Mutations at a nanobody interface with a DUF2489 domain-containing protein

The starting design was a 116-residue nanobody (VHH) modelled against a largely helical face of a DUF2489 domain-containing protein from Undibacterium. All structures and changes in binding reported here were computed, not measured.

Target sequence: MNHEDYVQSVHGQIVKTAMAMQSGEMSYLLGARKLDALRHEASVKNDDEDFMVFVAIASDTDDFPLGTVREYWDKDALAKLQPEIDAAETWAREHSEHICAKLIRRFS

Starting nanobody: QVQLVESGGGLVQPGGRLRLSCAASGFLDSFILIQWYRQSPGTERELVAAITTVRGRTDYGDSVKGRFTISRDNAKTTVYLEMNSLKPEDTATYYCSALNSYGSYWGRGTQVTVSS

In silico complex, binder last:
């Protein structure tokens, strides 16, 4: 795969991720982490304004157990932390769902 | 709709320190990230420091890490940049920037000059 094909595949992953966040298939917290990682291979500036929103969300929530890592956490600790995670999800959606639509338009 | 005003710049000797302030006219809770950038004539703007608005997570440019500290007040209306061990290469115009889902908002900048 040449570089241009790879970058286009990354752009496709960005769109799929943003769509999954909008549909509820992927949480905004996990989506922010994925978009943060994908930006490094998307041929965009390190401080690209559309991605910086997700960088900030990922950074603010980087210590939350999300996805499969939750299997290794104490169940009582998870239950105690879950209300904060849920609030962060709502906050993340409120501040970034507009950008998801923007990414879809930009990279489609 | 939002104004950002930087202050605290000036002339200082090498090894000295300064504290920059960024005051917001408006609610900072609509922003996700507050940043300090700097720019010297003939160069591109450089990220200096960033702080997230909810949990206050910080990040720094490599050239200032360990010397500069970004923080904000409890009222969430002012963001600070404490600059220690200043060097001549820190001479620049320093800009405060705030980011939300609609874009970045910028102050007019404050000059920092580090010279003997």
């Amino acid at each position: 795969m040449n570089h241009e094909d790879y970058v286009q595949s990354v752009h496709g992953q960005i769109v799929k991720t943003a769509m999954a966040m909008q549909s509820g298939e992927m949480s905004y917290l996990l989506g922010a982490r994925k978009l943060d990682a994908l930006r490094h291979e998307a041929s965009v500036k390190n401080d690209d304004e559309d991605f910086m929103v997700f960088v900030a969300i990922a950074s603010d929530t980087d210590d939350f157990p999300l996805g499969t890592v939750r299997e290794y956490w104490d169940k009582d600790a998870l239950a105690k932390l879950q209300p904060e995670i849920d609030a962060a999800e709502t906050w993340a959606r409120e501040h970034s769902e507009h950008i998801c639509a923007k990414l879809i338009r930009r990279f489609s | 709709q939002v104004q950002l005003v930087e202050s605290g710049g000036g002339l200082v000797q090498p090894g000295g320190r300064l504290r920059l302030s960024c005051a917001a006219s408006g609610f900072l809770d609509s922003f996700i990230l507050i940043q300090w950038y700097r720019q010297s004539p003939g160069t591109e703007r450089e990220l200096v420091a960033a702080i997230t608005t909810v949990r206050g997570r910080t990040d720094y440019g490599d050239s200032v890490k360990g010397r500069f500290t970004i923080s904000r007040d409890n009222a969430k209306t002012t963001v600070y940049l404490e600059m220690n061990s200043l060097k001549p290469e820190d001479t620049a115009t320093y800009y405060c920037s705030a980011l939300n889902s609609y874009g970045s908002y910028w102050g007019r900048g404050t000059q920092v000059t580090v010279s003997s």

Residues are numbered sequentially along each chain, without an antibody numbering scheme. In CDR1, I32 and L33 rested on target M52, V53, A56, W91 and H95. In CDR2, T52, R55 and R57 met an acidic stretch comprising target D60, D62 and D63, while V54 lay against target W91. In CDR3, L99 covered target E49, M52 and V53, S101 and Y102 contacted target H95 and H98, respectively, and S104 hydrogen-bonded to target E49. Each mutant was compared with the parent sequence, meaning the best design at that point. All mutations were in the nanobody.

With S30T in CDR1, the predicted association with the target seemed to hold. The serine had only grazed target H95, and the threonine made no lasting contact, suggesting a peripheral position. Nanobody I32 gained contact with target A56, but the mutation was not retained.

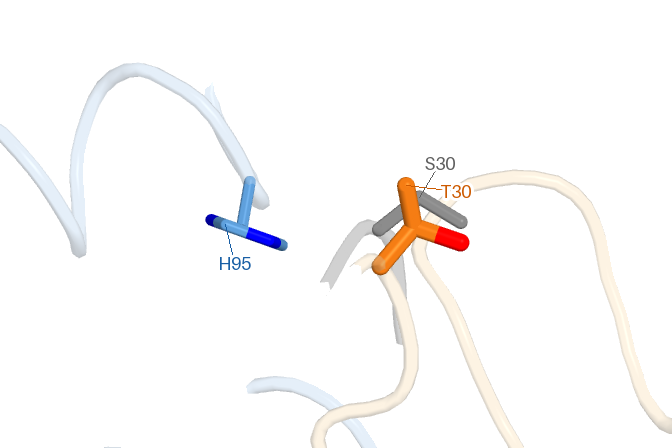
S30T is shown near target H95, with the old side chain in gray, the new one in orange and the target residue in blue. Dashes in these pictures mark polar contacts in a single prediction; the text counts only contacts that most of the models share.

When S101G was introduced into CDR3, predicted binding improved. The serine had rested against target H95, whereas the glycine only brushed target V53, H95, H98 and I99, and nanobody I32 gained contact with target A56. Removing the side chain may have let the loop settle more comfortably against the helices. This mutant became the parent sequence.

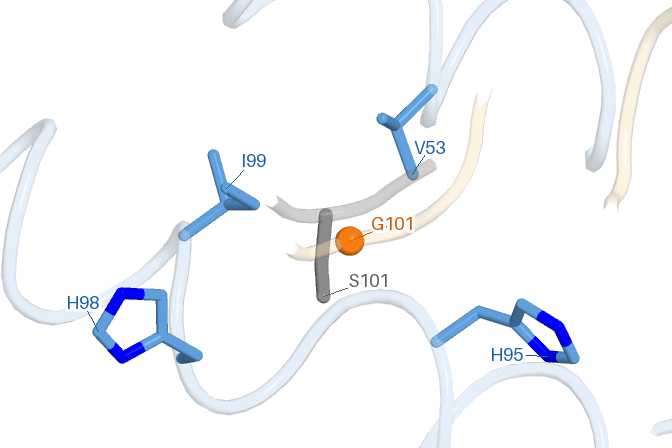
S101G is shown with target V53, H95, H98 and I99.

R55K in CDR2 was predicted to favor complex formation by a large margin. Like the arginine, the lysine lay against target D60, hydrogen-bonded to it through the nanobody backbone and formed a salt bridge with target D63. A hydrogen bond to the D60 backbone was lost, while nanobody V54 and R57 gained packing against target D60 and S59, respectively. The slimmer cation may have let its neighbors fit better while still complementing the acidic surface. The mutation was carried forward, making S101G+R55K the parent sequence.

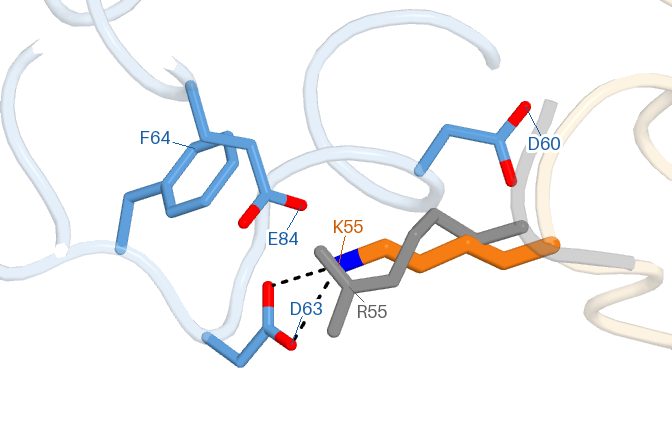
R55K is shown with target D60, D63, F64 and E84.

In the model, the S104E mutant seemed to bind less strongly than the parent sequence. This CDR3 mutation replaced a hydrogen bond to target E49 with a negative charge close to that glutamate, which probably caused repulsion. A backbone hydrogen bond from nanobody G101 to target H98, present in the parent sequence, also disappeared. The mutation was dropped.

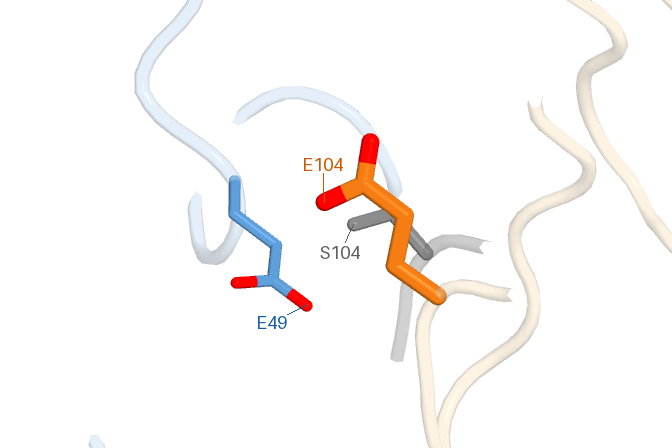
S104E is shown beside target E49.

With G101L, the predicted association deteriorated. The leucine kept the backbone hydrogen bond to target H98 and added packing against target H95, but nanobody L99 lost contact with target E49 and Y102 with target H98. Since glycine had also outperformed serine, a side chain here probably interfered with the seating of CDR3. Glycine was kept.

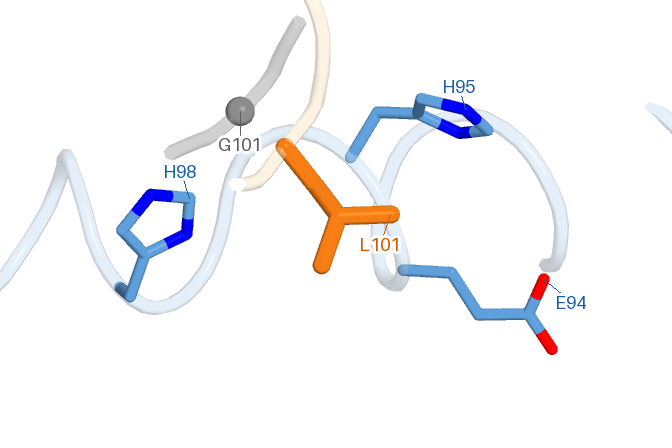
G101L is shown with target E94, H95 and H98.

Introducing S104A left predicted binding essentially unchanged. The alanine gave up the hydrogen bond to target E49 and made only marginal contact with it. That bond therefore appeared dispensable, which pointed to the added charge or bulk as the likelier cost of S104E. The parent sequence stood.

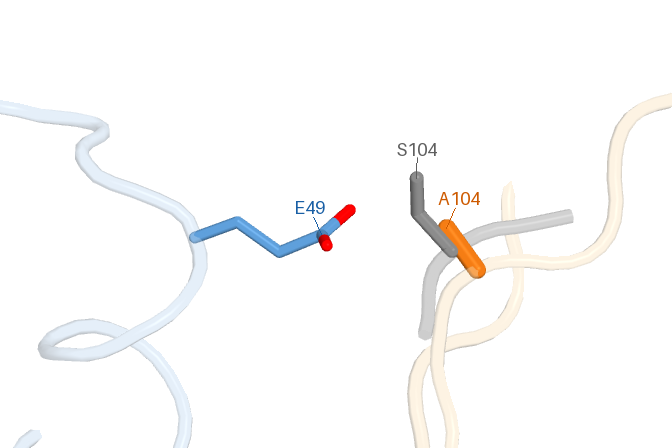
S104A is shown beside target E49.

I32T in CDR1 likely disfavored complex formation, according to the prediction. The isoleucine had spanned target V53, A56 and H95, whereas the smaller, more polar threonine no longer reached A56. Target H98 also exchanged its hydrogen bond with nanobody G101 for one with Y102. Poorer coverage of a hydrophobic patch was a plausible cause, and isoleucine was retained.

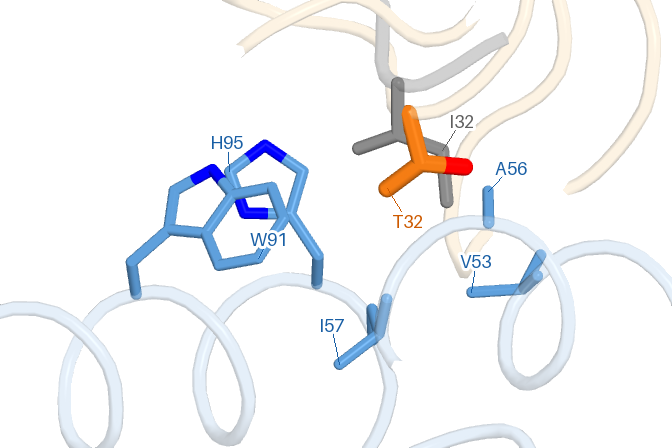
I32T is shown with target V53, A56, I57, W91 and H95.

The S30E mutant was predicted to bind about as strongly as the parent sequence. Glutamate, like serine, only skimmed target H95, although nanobody R57 lost its packing against target S59. A negative charge seemed tolerable at this edge of the interface, but it was not adopted.

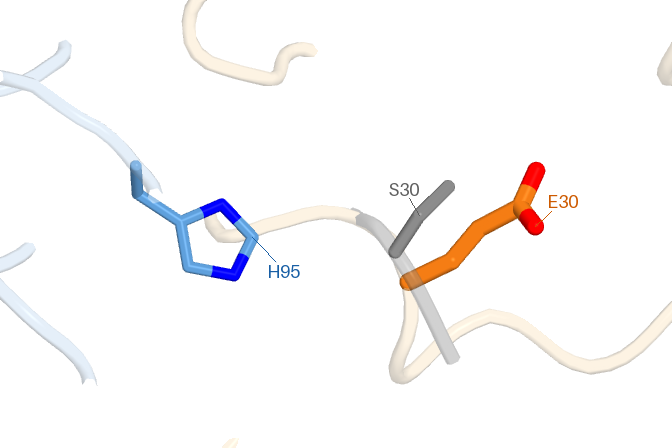
S30E is shown near target H95.

With K55N, the computed association deteriorated sharply. The asparagine kept the main-chain hydrogen bond to target D60 and added one to that residue's backbone, but lost the packing against D60 and the salt bridge with target D63. A short, neutral amide apparently could not replace a long cation on this acidic surface, so lysine stayed.

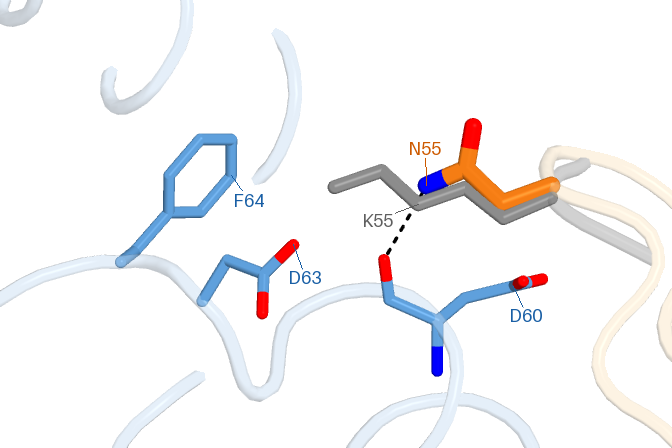
K55N is shown with target D60, D63 and F64.

When Y102L was introduced into CDR3, predicted binding was essentially unchanged. The tyrosine had lain against target H98, which the leucine scarcely reached. The aromatic contact thus seemed to contribute little, and the parent sequence was kept.

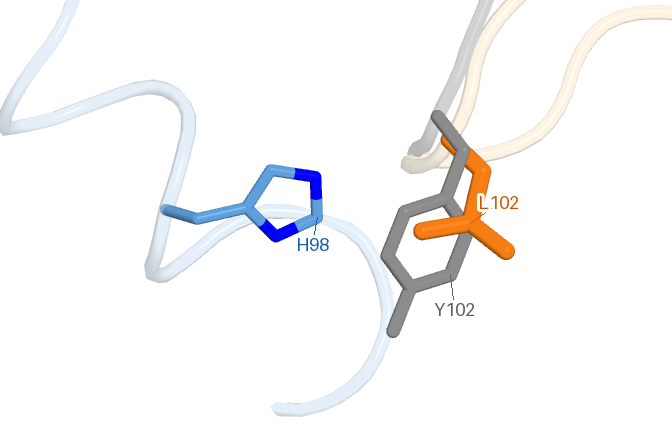
Y102L is shown beside target H98.

R57L in CDR2 was expected from the model to disfavor complex formation. The leucine still rested on target S59 but lost the arginine's hydrogen bond to the S59 backbone and its salt bridge with target D62. Nanobody K55 picked up a salt bridge with D62, apparently without making up for the loss of these polar interactions. The mutation was discarded.

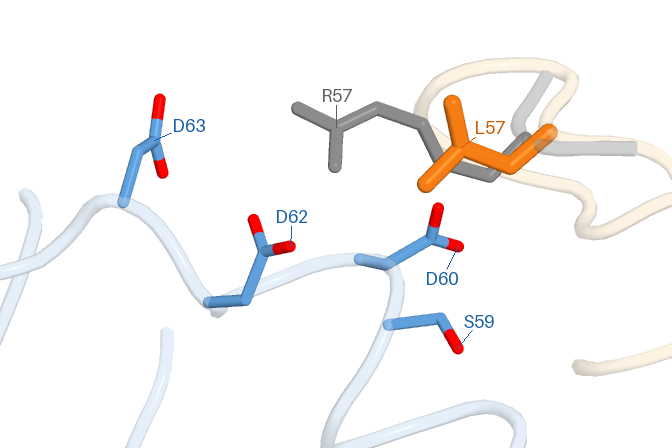
R57L is shown with target S59, D60, D62 and D63.

The V54L mutant, also altered in CDR2, seemed in the model to bind less strongly than the parent sequence. Leucine preserved the valine's backbone hydrogen bond to target D60 and its packing against target D60 and W91. Elsewhere, nanobody I32 reached target I57 and R57 paired with target D63, while G101 lost its hydrogen bond to target H98. These contacts did not clearly explain the decline. Valine was retained.

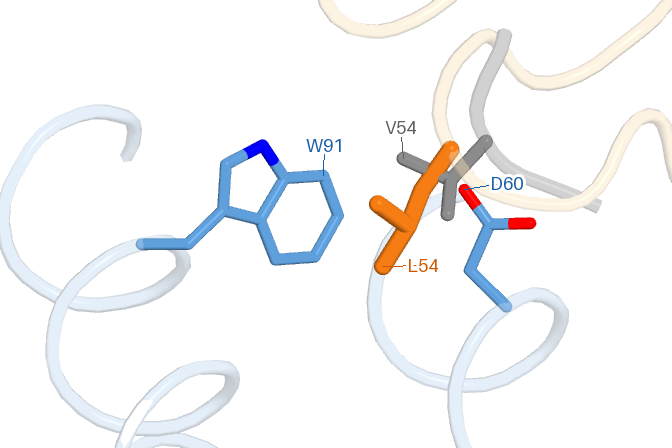
V54L is shown with target D60 and W91.

With T52Y in CDR2, the predicted association deteriorated greatly. The tyrosine kept contact with target A56 and D60 and extended to S59, but lost the threonine's hydrogen bond to D60. Although nanobody K55 gained contact with target F64, L33 came away from target M52, and both L99 and S104 from target E49. Such widespread losses suggested that the bulky ring displaced the nanobody from the helix. The mutation was rejected.

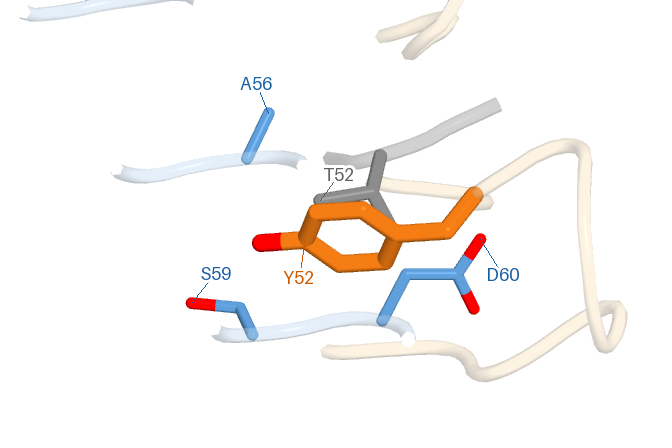
T52Y is shown with target A56, S59 and D60.

When S30T was introduced again, now into the S101G+R55K background, predicted binding remained about the same. Both residues made only glancing contact with target H95, and nanobody R57 lost its packing against target S59. The position again appeared peripheral, and serine stayed.

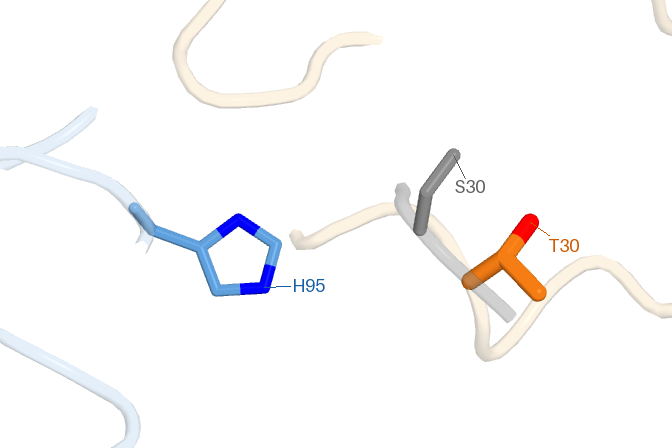
S30T is shown near target H95.

V54K likely left complex formation unaffected in the model. Lysine maintained the backbone hydrogen bond to target D60 and the packing against target D60 and W91. Nanobody R57 lost packing against target S59, and Y102 replaced G101 as the hydrogen-bond partner of target H98. Because lysine was tolerated, neither greater size nor loss of the G101 bond alone accounted for the V54L result. The mutation was not kept.

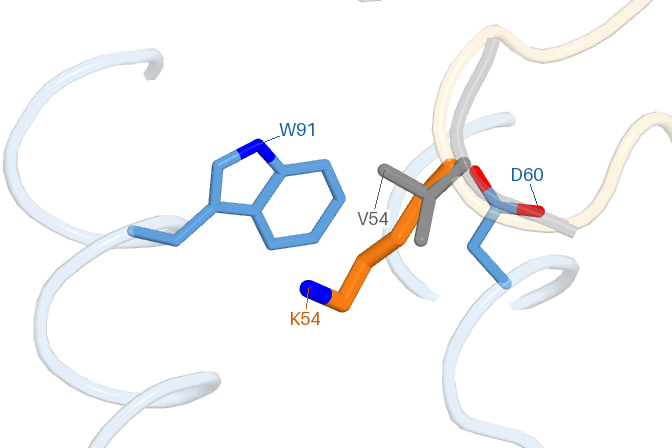
V54K is shown with target D60 and W91.

The Y102K mutant was computed to bind about as strongly as the parent sequence. As with leucine, the tyrosine's packing against target H98 dwindled to a light touch, reinforcing the inference that this position was permissive. Tyrosine remained in place.

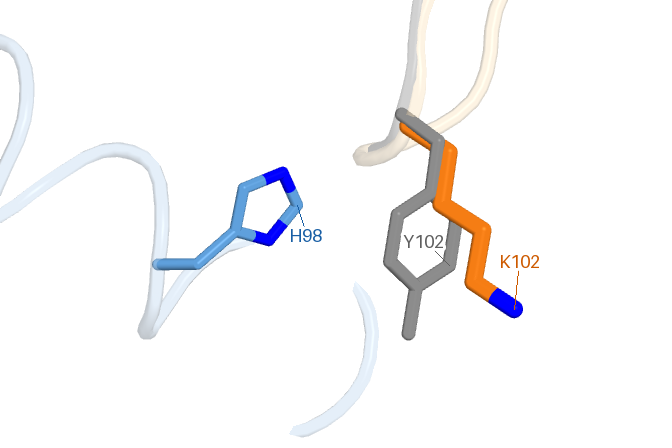
Y102K is shown beside target H98.

With R57K, the predicted association seemed to hold. Lysine reproduced the arginine's packing against target S59, its hydrogen bond to the S59 backbone and its salt bridge with target D62. Together with R57L, this suggested that the site favored a cationic hydrogen-bond donor and accepted either basic residue. The parent sequence was unchanged.

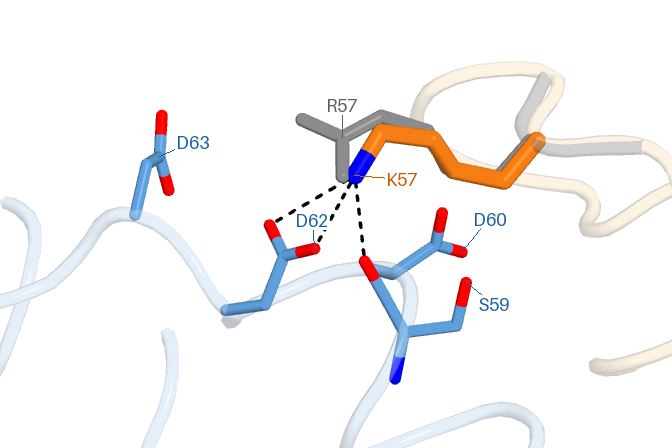
R57K is shown with target S59, D60, D62 and D63.

The best design overall was S101G+R55K, which was predicted to bind far better than the starting nanobody. Its confidently modelled interface involved all three CDRs, along with a contact between framework L47 and target D47.

Final nanobody: QVQLVESGGGLVQPGGRLRLSCAASGFLDSFILIQWYRQSPGTERELVAAITTVKGRTDYGDSVKGRFTISRDNAKTTVYLEMNSLKPEDTATYYCSALNGYGSYWGRGTQVTVSS

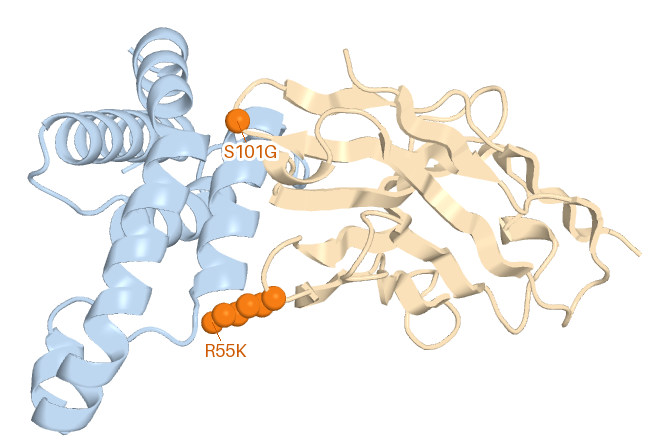
The final complex is shown with the target in pale blue, the nanobody in pale orange and the mutated positions, R55K and S101G, as orange spheres.

For this target, the predictions favored positive charge facing the acidic stretch from D60 to D63, with lysine at nanobody position 55 and either arginine or lysine at 57. They also favored a small hydrogen-bonding threonine at 52 beside target D60, a hydrophobic isoleucine at 32 over target V53, A56 and H95, and glycine at 101 near target H95 and H98. Nanobody L33 and L99 supplied further hydrophobic contact around target M52 but were not varied. Position 54 accepted valine or lysine, position 104 accepted serine or alanine, and positions 30 and 102 tolerated every substitution tried. The predictions argued against uncharged residues at 55 or 57, bulk at 52 or 101, a smaller polar residue at 32, leucine at 54 and an acidic residue at 104 next to target E49.